# Editing a minibinder against a bacterial PC4 domain protein

Target sequence: MSSTVEDLTIHYEEDGQIIVKELDKEVLTKGAWTTIMFRYQQLDRKTEEYGKDMYTIRRFRKMKGEYRPQSKFNISSPAQARKIIDALEGWLKDVEE

Starting binder sequence: SREEQIAETKAALRYYRRMKNFPNADPYGGNSNFGPMPSDRQLDHAEYMIRVLEELLAELEAQ

Structure prediction before any mutation:
């Protein structure tokens, strides 16, 4: 388990092969509950190429100096991400007014 | 056989290492796109099993 937010990753290898390739990391919230969004790609084992950009929102709970994964929500394509962005942007236009 | 025991130990190691380390692991031994990650108890159990299985594998391969 990671003891710092900087150490939290979704990078994953099996037998020297990268299966989940972490490309970027954005910390959304820090605290006892830490939320991080990662941008990543997965290995397509048939073609041996990395696929389209994917995104995941991860929640971690800090317990006894370690961050433990709690839950996930995967956004499986840029098109799905755009739908989320459009919805949030629409709702946010009225906030603070 | 020893070779079969080695293969079985390696398969068990893969299962618990995936439970602990695969970013899309779920509490049911597979993967999922949303919802809970493996529980603290499952992760603690996986860590324990990995240590036990690594010791067993080392013993099997030394013989």
């Amino acid at each position: 388990m990671s003891s710092t937010v900087e150490d939290l990753t979704i990078h994953y290898e099996e037998d020297g092969q990268i299966i989940v390739k972490e490309l970027d990391k954005e910390v959304l919230t820090k605290g006892a509950w830490t939320t991080i969004m990662f941008r990543y790609q997965q290995l397509d084992r048939k073609t041996e190429e990395y696929g389209k950009d994917m995104y995941t929102i991860r929640r971690f709970r800090k317990m006894k100096g370690e961050y433990r994964p709690q839950s996930k929500f995967n956004i499986s394509s840029p098109a799905q991400a755009r739908k989320i962005i459009d919805a949030l942007e629409g709702w946010l236009k009225d906030v603070e007014e | 056989s020893r070779e079969e025991q080695i293969a079985e130990t390696k398969a068990a190691l893969r299962y618990y290492r995936r439970m602990k380390n695969f970013p899309n692991a779920d509490p049911y031994g597979g993967n999922s796109n949303f919802g809970p990650m493996p529980s603290d108890r499952q992760l603690d159990h996986a860590e324990y099993m990995i240590r036990v299985l690594e010791e067993l594998l080392a013993e099997l391969e030394a013989q």

The target was a bacterial transcriptional coactivator p15 (PC4) C-terminal domain-containing protein, possibly a single domain of it. The site lay mainly on its strands, where I10, Y12 and V20 offered a nonpolar patch, E14 and R68 offered charges, and Q70 to N74 offered hydrogen bonds. The 63-residue binder met this surface with two helices and the long loop between them.

The structures and all effects on binding came from computational prediction, not measurement. Each round was compared with the parent sequence, meaning the best design up to that point.

## Round 1: R18Y, S32M, F34V, M37W

With R18Y, S32M, F34V and M37W, computed binding went down. Binder R18 had formed a salt bridge with target E14, and binder M37 had lain along target P69 to K72. Lost charge or added bulk may have been responsible, but the variant could not be placed reliably on the target.

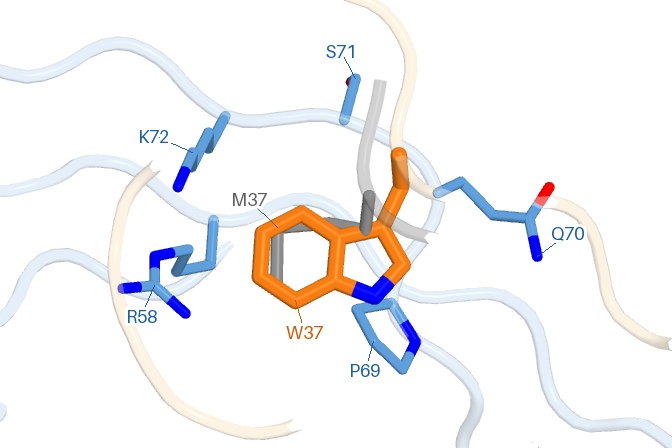
Binder edit M37W near target R58 and P69 to K72, with the old side chain gray, the new one orange and target residues blue. In every panel, a dashed line is a polar contact in that particular model; the text goes by what most predictions agree on, which may be fewer bonds.

## Round 2: R14H, N24Q, P36T, P38M

R14H, N24Q, P36T and P38M were predicted to weaken binding. Binder R14 had paired with target E14 and D15, a role that a mostly neutral histidine fills poorly. Binder N24 had hydrogen-bonded to target Q42, R58 and N74. Whether the longer glutamine could do so was unclear, as the new pose was uncertain.

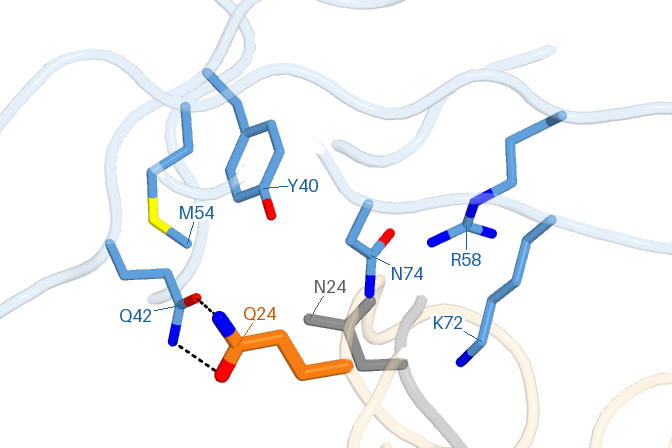
Binder edit N24Q with target Q42, R58, K72 and N74.

## Round 3: R14Y, P23D, M37H, D40Q

The predicted effect of R14Y, P23D, M37H and D40Q was negative. No dependable pose emerged, but the edits removed charges that had paired with target E14, D15 and R68. P23D also put a carboxylate where proline had touched target I10, Y12 and V20, probably a poor match for that nonpolar patch.

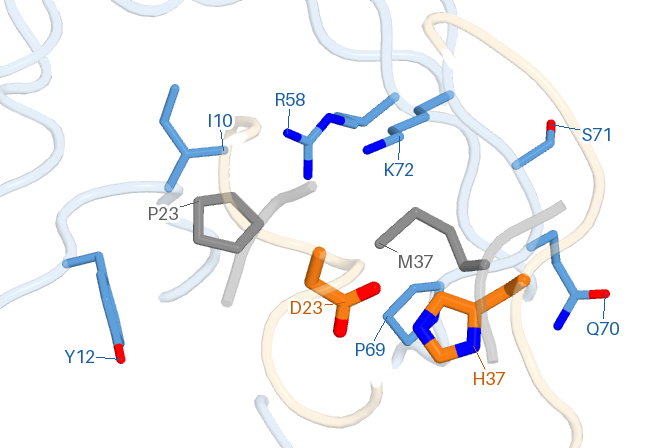
Binder edits M37H and P23D with target I10, Y12, R58 and P69 to K72.

## Round 4: G35A, P36A, P38L, E59R

G35A, P36A, P38L and E59R lowered predicted affinity. Binder G35 and P36 had both hydrogen-bonded to target K72 through their backbones. Glycine and proline strongly influence loop shape, so replacing them may have misaligned those bonds, although the modelled complex was too uncertain to show it.

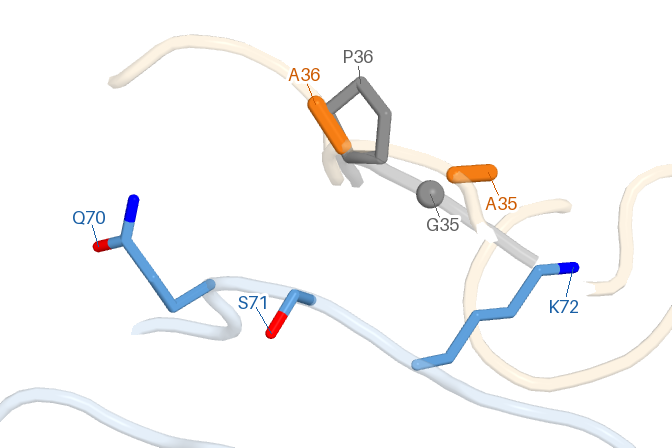
Binder edits G35A and P36A with target Q70, S71 and K72.

## Round 5: F34Y, M37K, D44N, E47K

After F34Y, M37K, D44N and E47K, predicted binding was reduced, leaving the starting design as the parent sequence. Binder D44 had formed a salt bridge with target R68. Neutralizing it while adding lysines plausibly clashed with the positive surface around target R68 and K72, though the new contacts were unresolved.

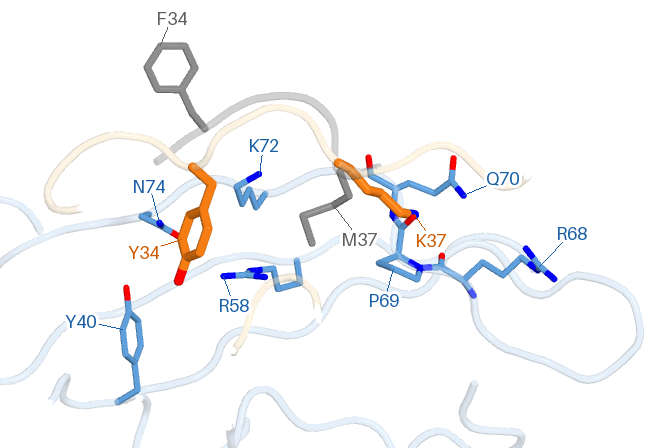
Binder edits M37K and F34Y, laid onto the parent's pose, with target Y40, R58, R68 and K72.

## Round 6: N21M, P23F, F34Q

With N21M, P23F and F34Q, computed binding went up, and the variant became the parent sequence. Binder M21 reached target I10 as well as Y12, which asparagine had already touched. Binder F23 lay against target Y12 and V20, while Q34 gave up the old phenylalanine's contact with target F73.

The pose shifted, bringing binder P27 and Y28 onto target I19 but costing the salt bridge to target D15 and a backbone bond to target N74. Better coverage of the nonpolar patch was a likely benefit, although no edit was tested alone.

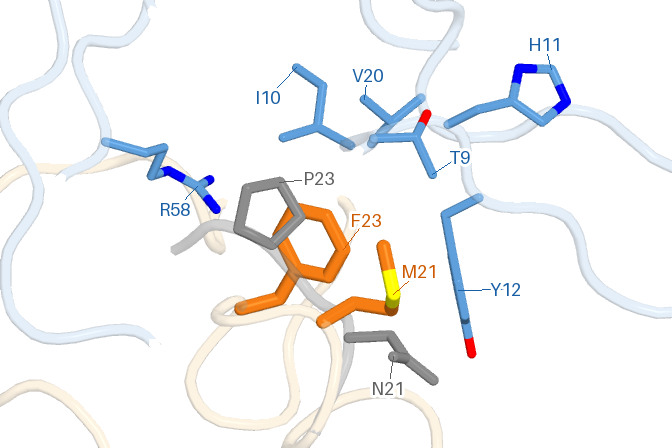
Binder edits P23F and N21M, with the old binder laid onto the new pose, near target I10, Y12, V20 and R58.

## Round 7: N31P, D44N

N31P and D44N were predicted to weaken binding. Binder N31 had made no lasting contact, whereas D44 had paired with target R68. Loss of that charge pair was the simpler explanation, but there was no reliable pose to confirm it.

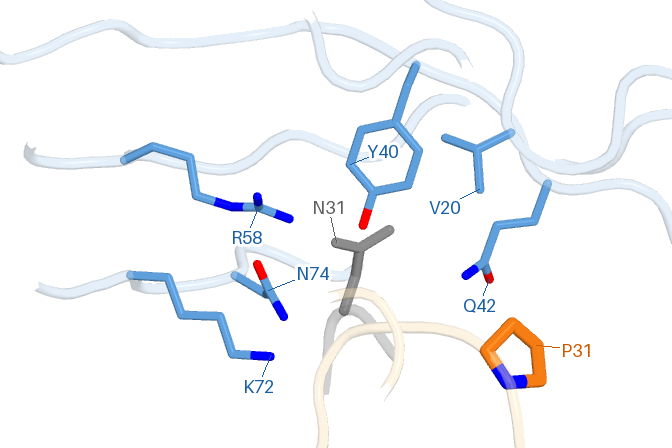
Binder edit N31P, laid onto the parent's pose, with target Y40, Q42, K72 and N74.

## Round 8: F22G, N31P, S32E, R41K

F22G, N31P, S32E and R41K were predicted to strengthen binding, and all were carried forward. Binder G22 kept a backbone bond to target K72 without the ring that had rested on target R58 and P69, and binder M37 now reached R58. Binder P31 gained contact with target M54 and S76. Binder E32 lost serine's backbone bonds to target K72 and N74, and K41 stayed out of the interface.

Removing the ring may have let the loop settle differently. The presence of N31P here also suggested that D44N had been the liability in round 7.

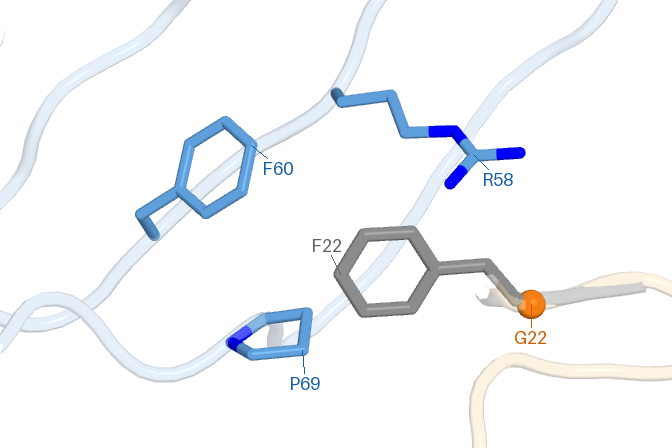
Binder edit F22G with target R58, F60 and P69.

## Round 9: M21Y, G35E, M37F, E47M

M21Y, G35E, M37F and E47M gave a much lower predicted affinity. Binder M21 had fitted against target I10 and Y12, and binder M37 against target R58 and P69 to K72. Rigid rings may have suited these surfaces less than flexible methionines, but with the pose unresolved, the loss of binder G35 or E47 could have mattered as much.

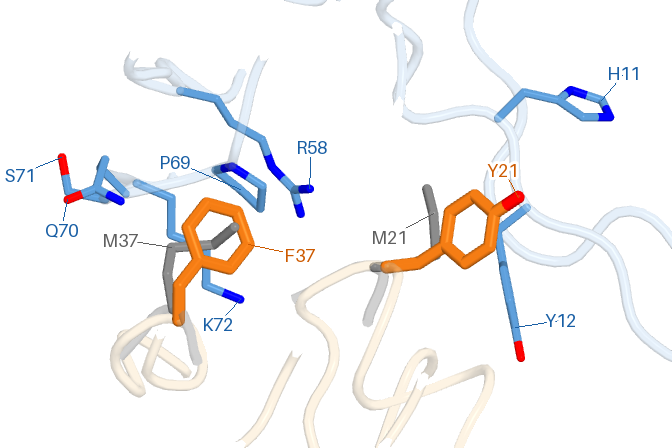
Binder edits M37F and M21Y with target Y12, R58 and P69 to K72.

## Round 10: N24A, H45E

After N24A and H45E, predicted binding was greatly improved, and both entered the parent sequence. Neither position made steady contact with the target just before or after the change. Elsewhere, binder Q34 gained a hydrogen bond to target Y40, and binder R17 eased away from target Y12. These small changes did not explain so large a gain.

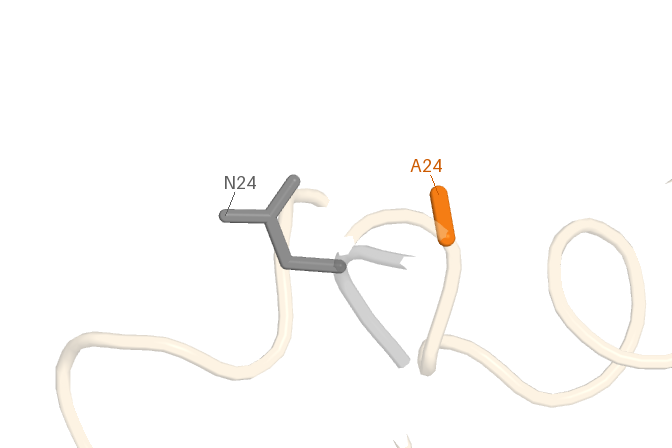
Binder edit N24A, with no target residue close enough to be drawn.

## Round 11: R18K, F23Y, L43I, E47D

The predicted effect of R18K, F23Y, L43I and E47D was strongly negative. Binder K18 lost arginine's salt bridge to target E14, and binder D47 lost glutamate's hydrogen bond to the backbone of target M1, perhaps because both were shorter. Binder Y23 gained a bond to the backbone of target I10, but binder M21 and P27 lost packing nearby. Chemically similar side chains thus did not preserve the same contacts.

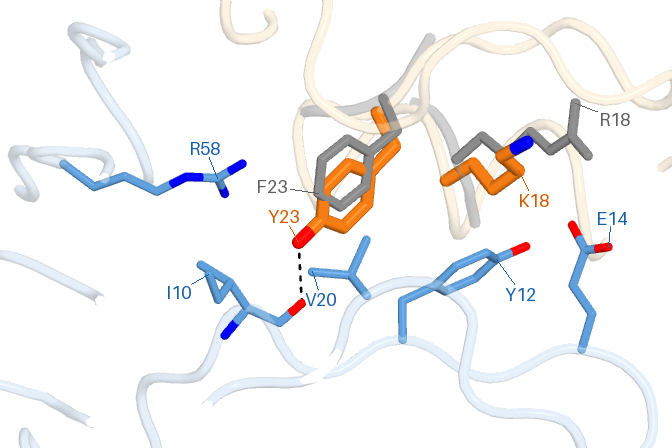
Binder edits F23Y and R18K with target I10, Y12, E14 and V20.

## Round 12: Y28E, D40Y, L43V

With Y28E, D40Y and L43V, computed binding went down sharply. Binder Y28 had hydrogen-bonded to target Q17 and covered target I19, L43 and R45; glutamate held none of these. Binder Y40 exchanged the salt bridge with target R68 for packing and a bond to target Q70, and the smaller binder V43 no longer reached R68. New contacts from binder E32 evidently did not compensate.

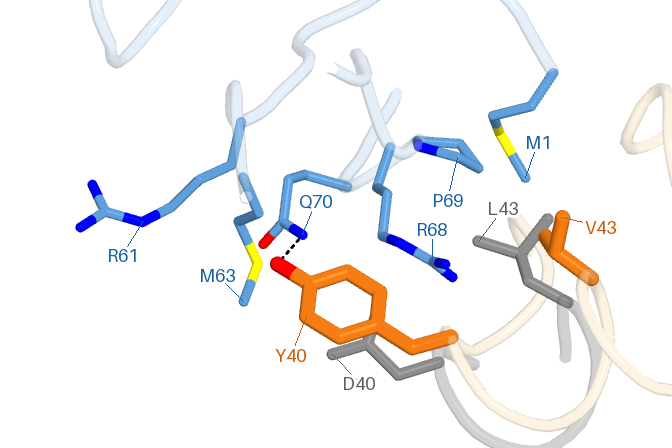
Binder edits D40Y and L43V with target M1, M63, R68, P69 and Q70.

## Round 13: G29S, M37W, D40A

G29S, M37W and D40A were predicted to weaken binding greatly. The backbone of binder G29 had bonded to target Q42, and alanine could not replace binder D40's charge pair with target R68. Tryptophan may also have been too bulky for methionine's place, as in round 1, though no trustworthy pose was obtained.

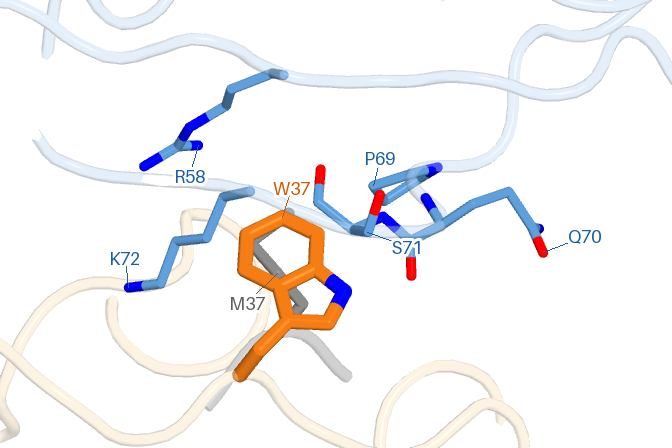
Binder edit M37W with target R58 and P69 to K72.

## Round 14: R18A, K20R, F23V

R18A, K20R and F23V left predicted affinity far lower. Binder K20 had only grazed the target, but R18 and F23 had both leaned on target Y12, with R18 also pairing with target E14. Shrinking both probably uncovered this patch, although the variant's placement was uncertain.

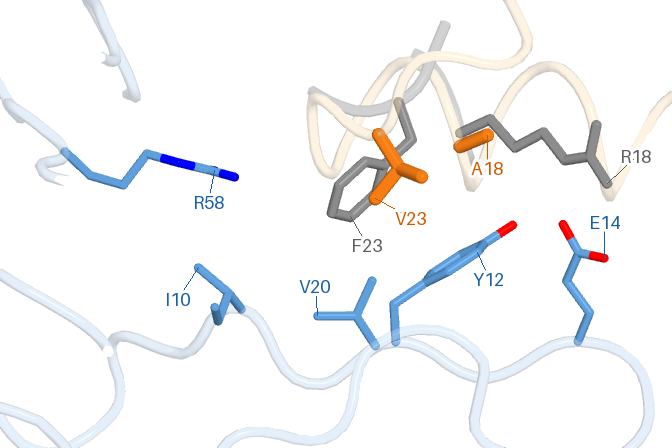
Binder edits F23V and R18A with target I10, Y12, E14 and V20.

## Round 15: L43I, D44N

After L43I and D44N, predicted binding was greatly reduced. Binder I43 still touched target M1 and P69 but lost leucine's contact with target R68, while binder N44 made a hydrogen bond to R68 in place of a salt bridge. Both changes pointed to that arginine as an important anchor, though their shares could not be separated.

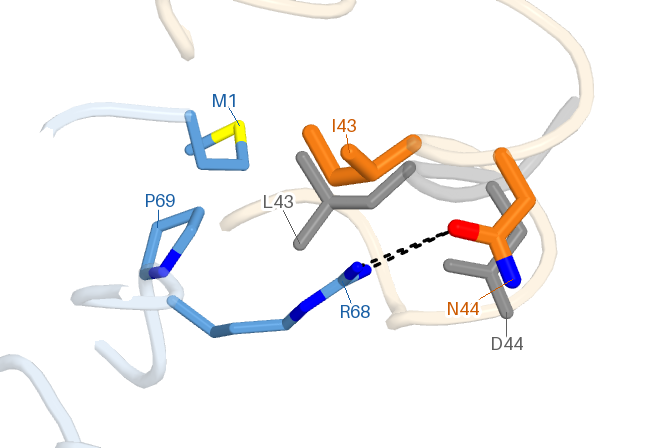
Binder edits L43I and D44N with target M1, R68 and P69.

## Round 16: G22D, Q34F, L43I, E47M

G22D, Q34F, L43I and E47M had a large negative predicted effect. Binder Q34 had by now hydrogen-bonded to target Y40, K72 and N74, and binder E47 to the backbone of target M1. Nonpolar side chains could not supply such bonds, a possible cause that the uncertain pose left unconfirmed.

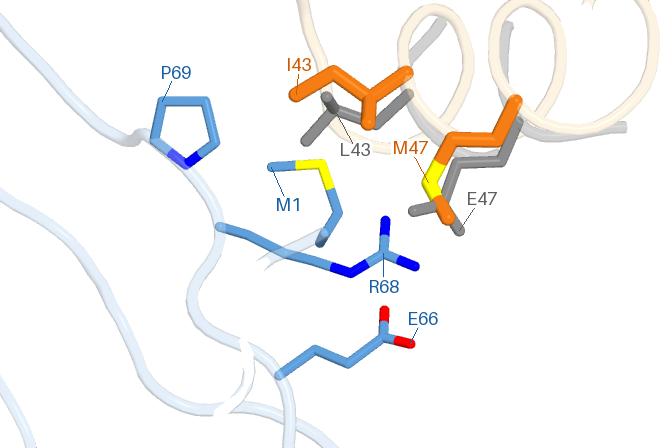
Binder edits L43I and E47M with target M1, E66, R68 and P69.

## Round 17: R17N, K20R, P27R, G35S

With R17N, K20R, P27R and G35S, computed binding went down steeply. Binder P27 had rested on target Y12 and I19 and bonded through its backbone to target Q42. Arginine did neither, and neighboring binder Y28 lost its packing too. Binder N17 touched target Y12, binder R20 made no steady contact, and binder S35 kept the bond to target K72, so disruption around position 27 seemed the likeliest cause.

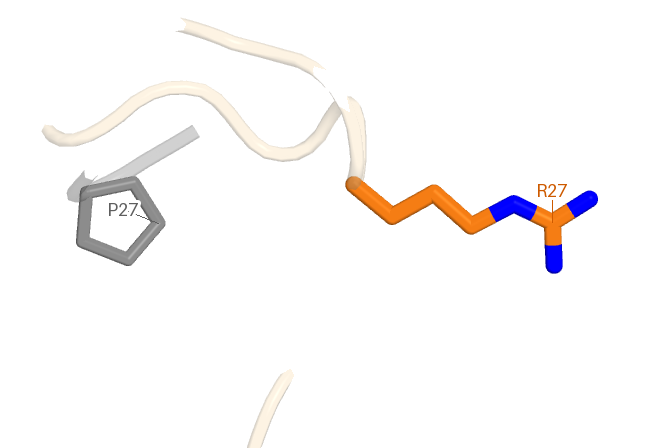
Binder edit P27R, with the old binder laid onto the new pose and no target residue close enough to be drawn.

## Round 18: F23P, P31N, E47M

F23P, P31N and E47M made predicted affinity much lower. Binder F23 had covered target I10, Y12 and V20, and binder P31 had sat against target N74 and S76. Reverting both, while removing the glutamate that bonded to target M1, probably loosened several parts of the interface, although no pose could be assigned with confidence.

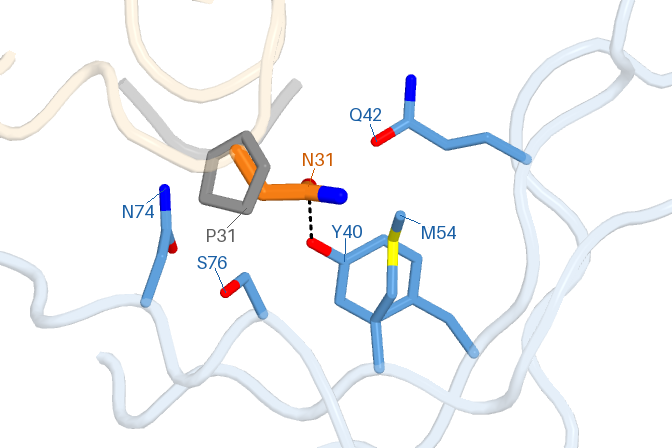
Binder edit P31N with target Y40, Q42, M54, N74 and S76.

## The final design

The best design came from round 10 and carried N21M, F22G, P23F, N24A, N31P, S32E, F34Q, R41K and H45E. Its predicted binding was far better than that of the starting design, and its interface was modelled with confidence.

Final binder sequence: SREEQIAETKAALRYYRRMKMGFAADPYGGPENQGPMPSDKQLDEAEYMIRVLEELLAELEAQ

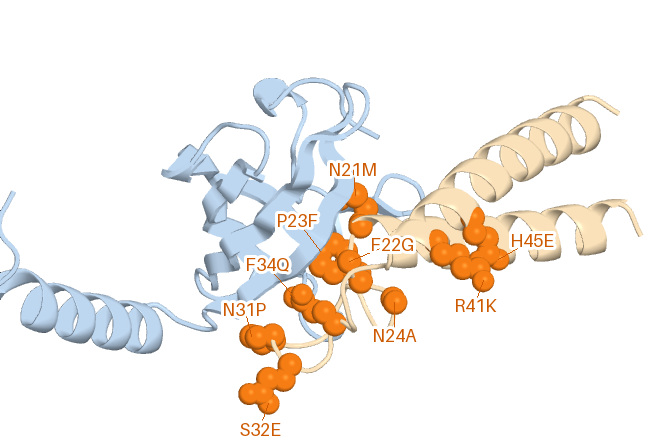
The final complex, with the target pale blue, the binder pale orange and side chains that differ from the start as orange spheres.

## What this target wants from a binder

The predictions favored nonpolar cover for target I10, Y12, I19 and V20, supplied by binder M21, F23, P27 and Y28. Beside this patch, they favored the long, positive binder R18 opposite target E14.

In the binder's loop, the favored design used G22, G29 and G35 for backbone bonds, P31 against target N74 and S76, a polar Q34 for hydrogen bonds, and a flexible M37 along target P69 to K72. On the second helix, acidic D40 and D44 and nonpolar L43 held target R68, while binder E47 reached target M1. Binder A24 and E45 were favored as a pair, for reasons the contacts did not reveal.

Because edits came in groups, individual preferences remained inferences. Taken together, the predictions argued against neutralizing the acids facing target R68, shortening binder R18 or E47, putting a beta-branched residue at binder position 43, replacing binder M37 with a ring or a charge, and placing small or charged side chains over the nonpolar patch.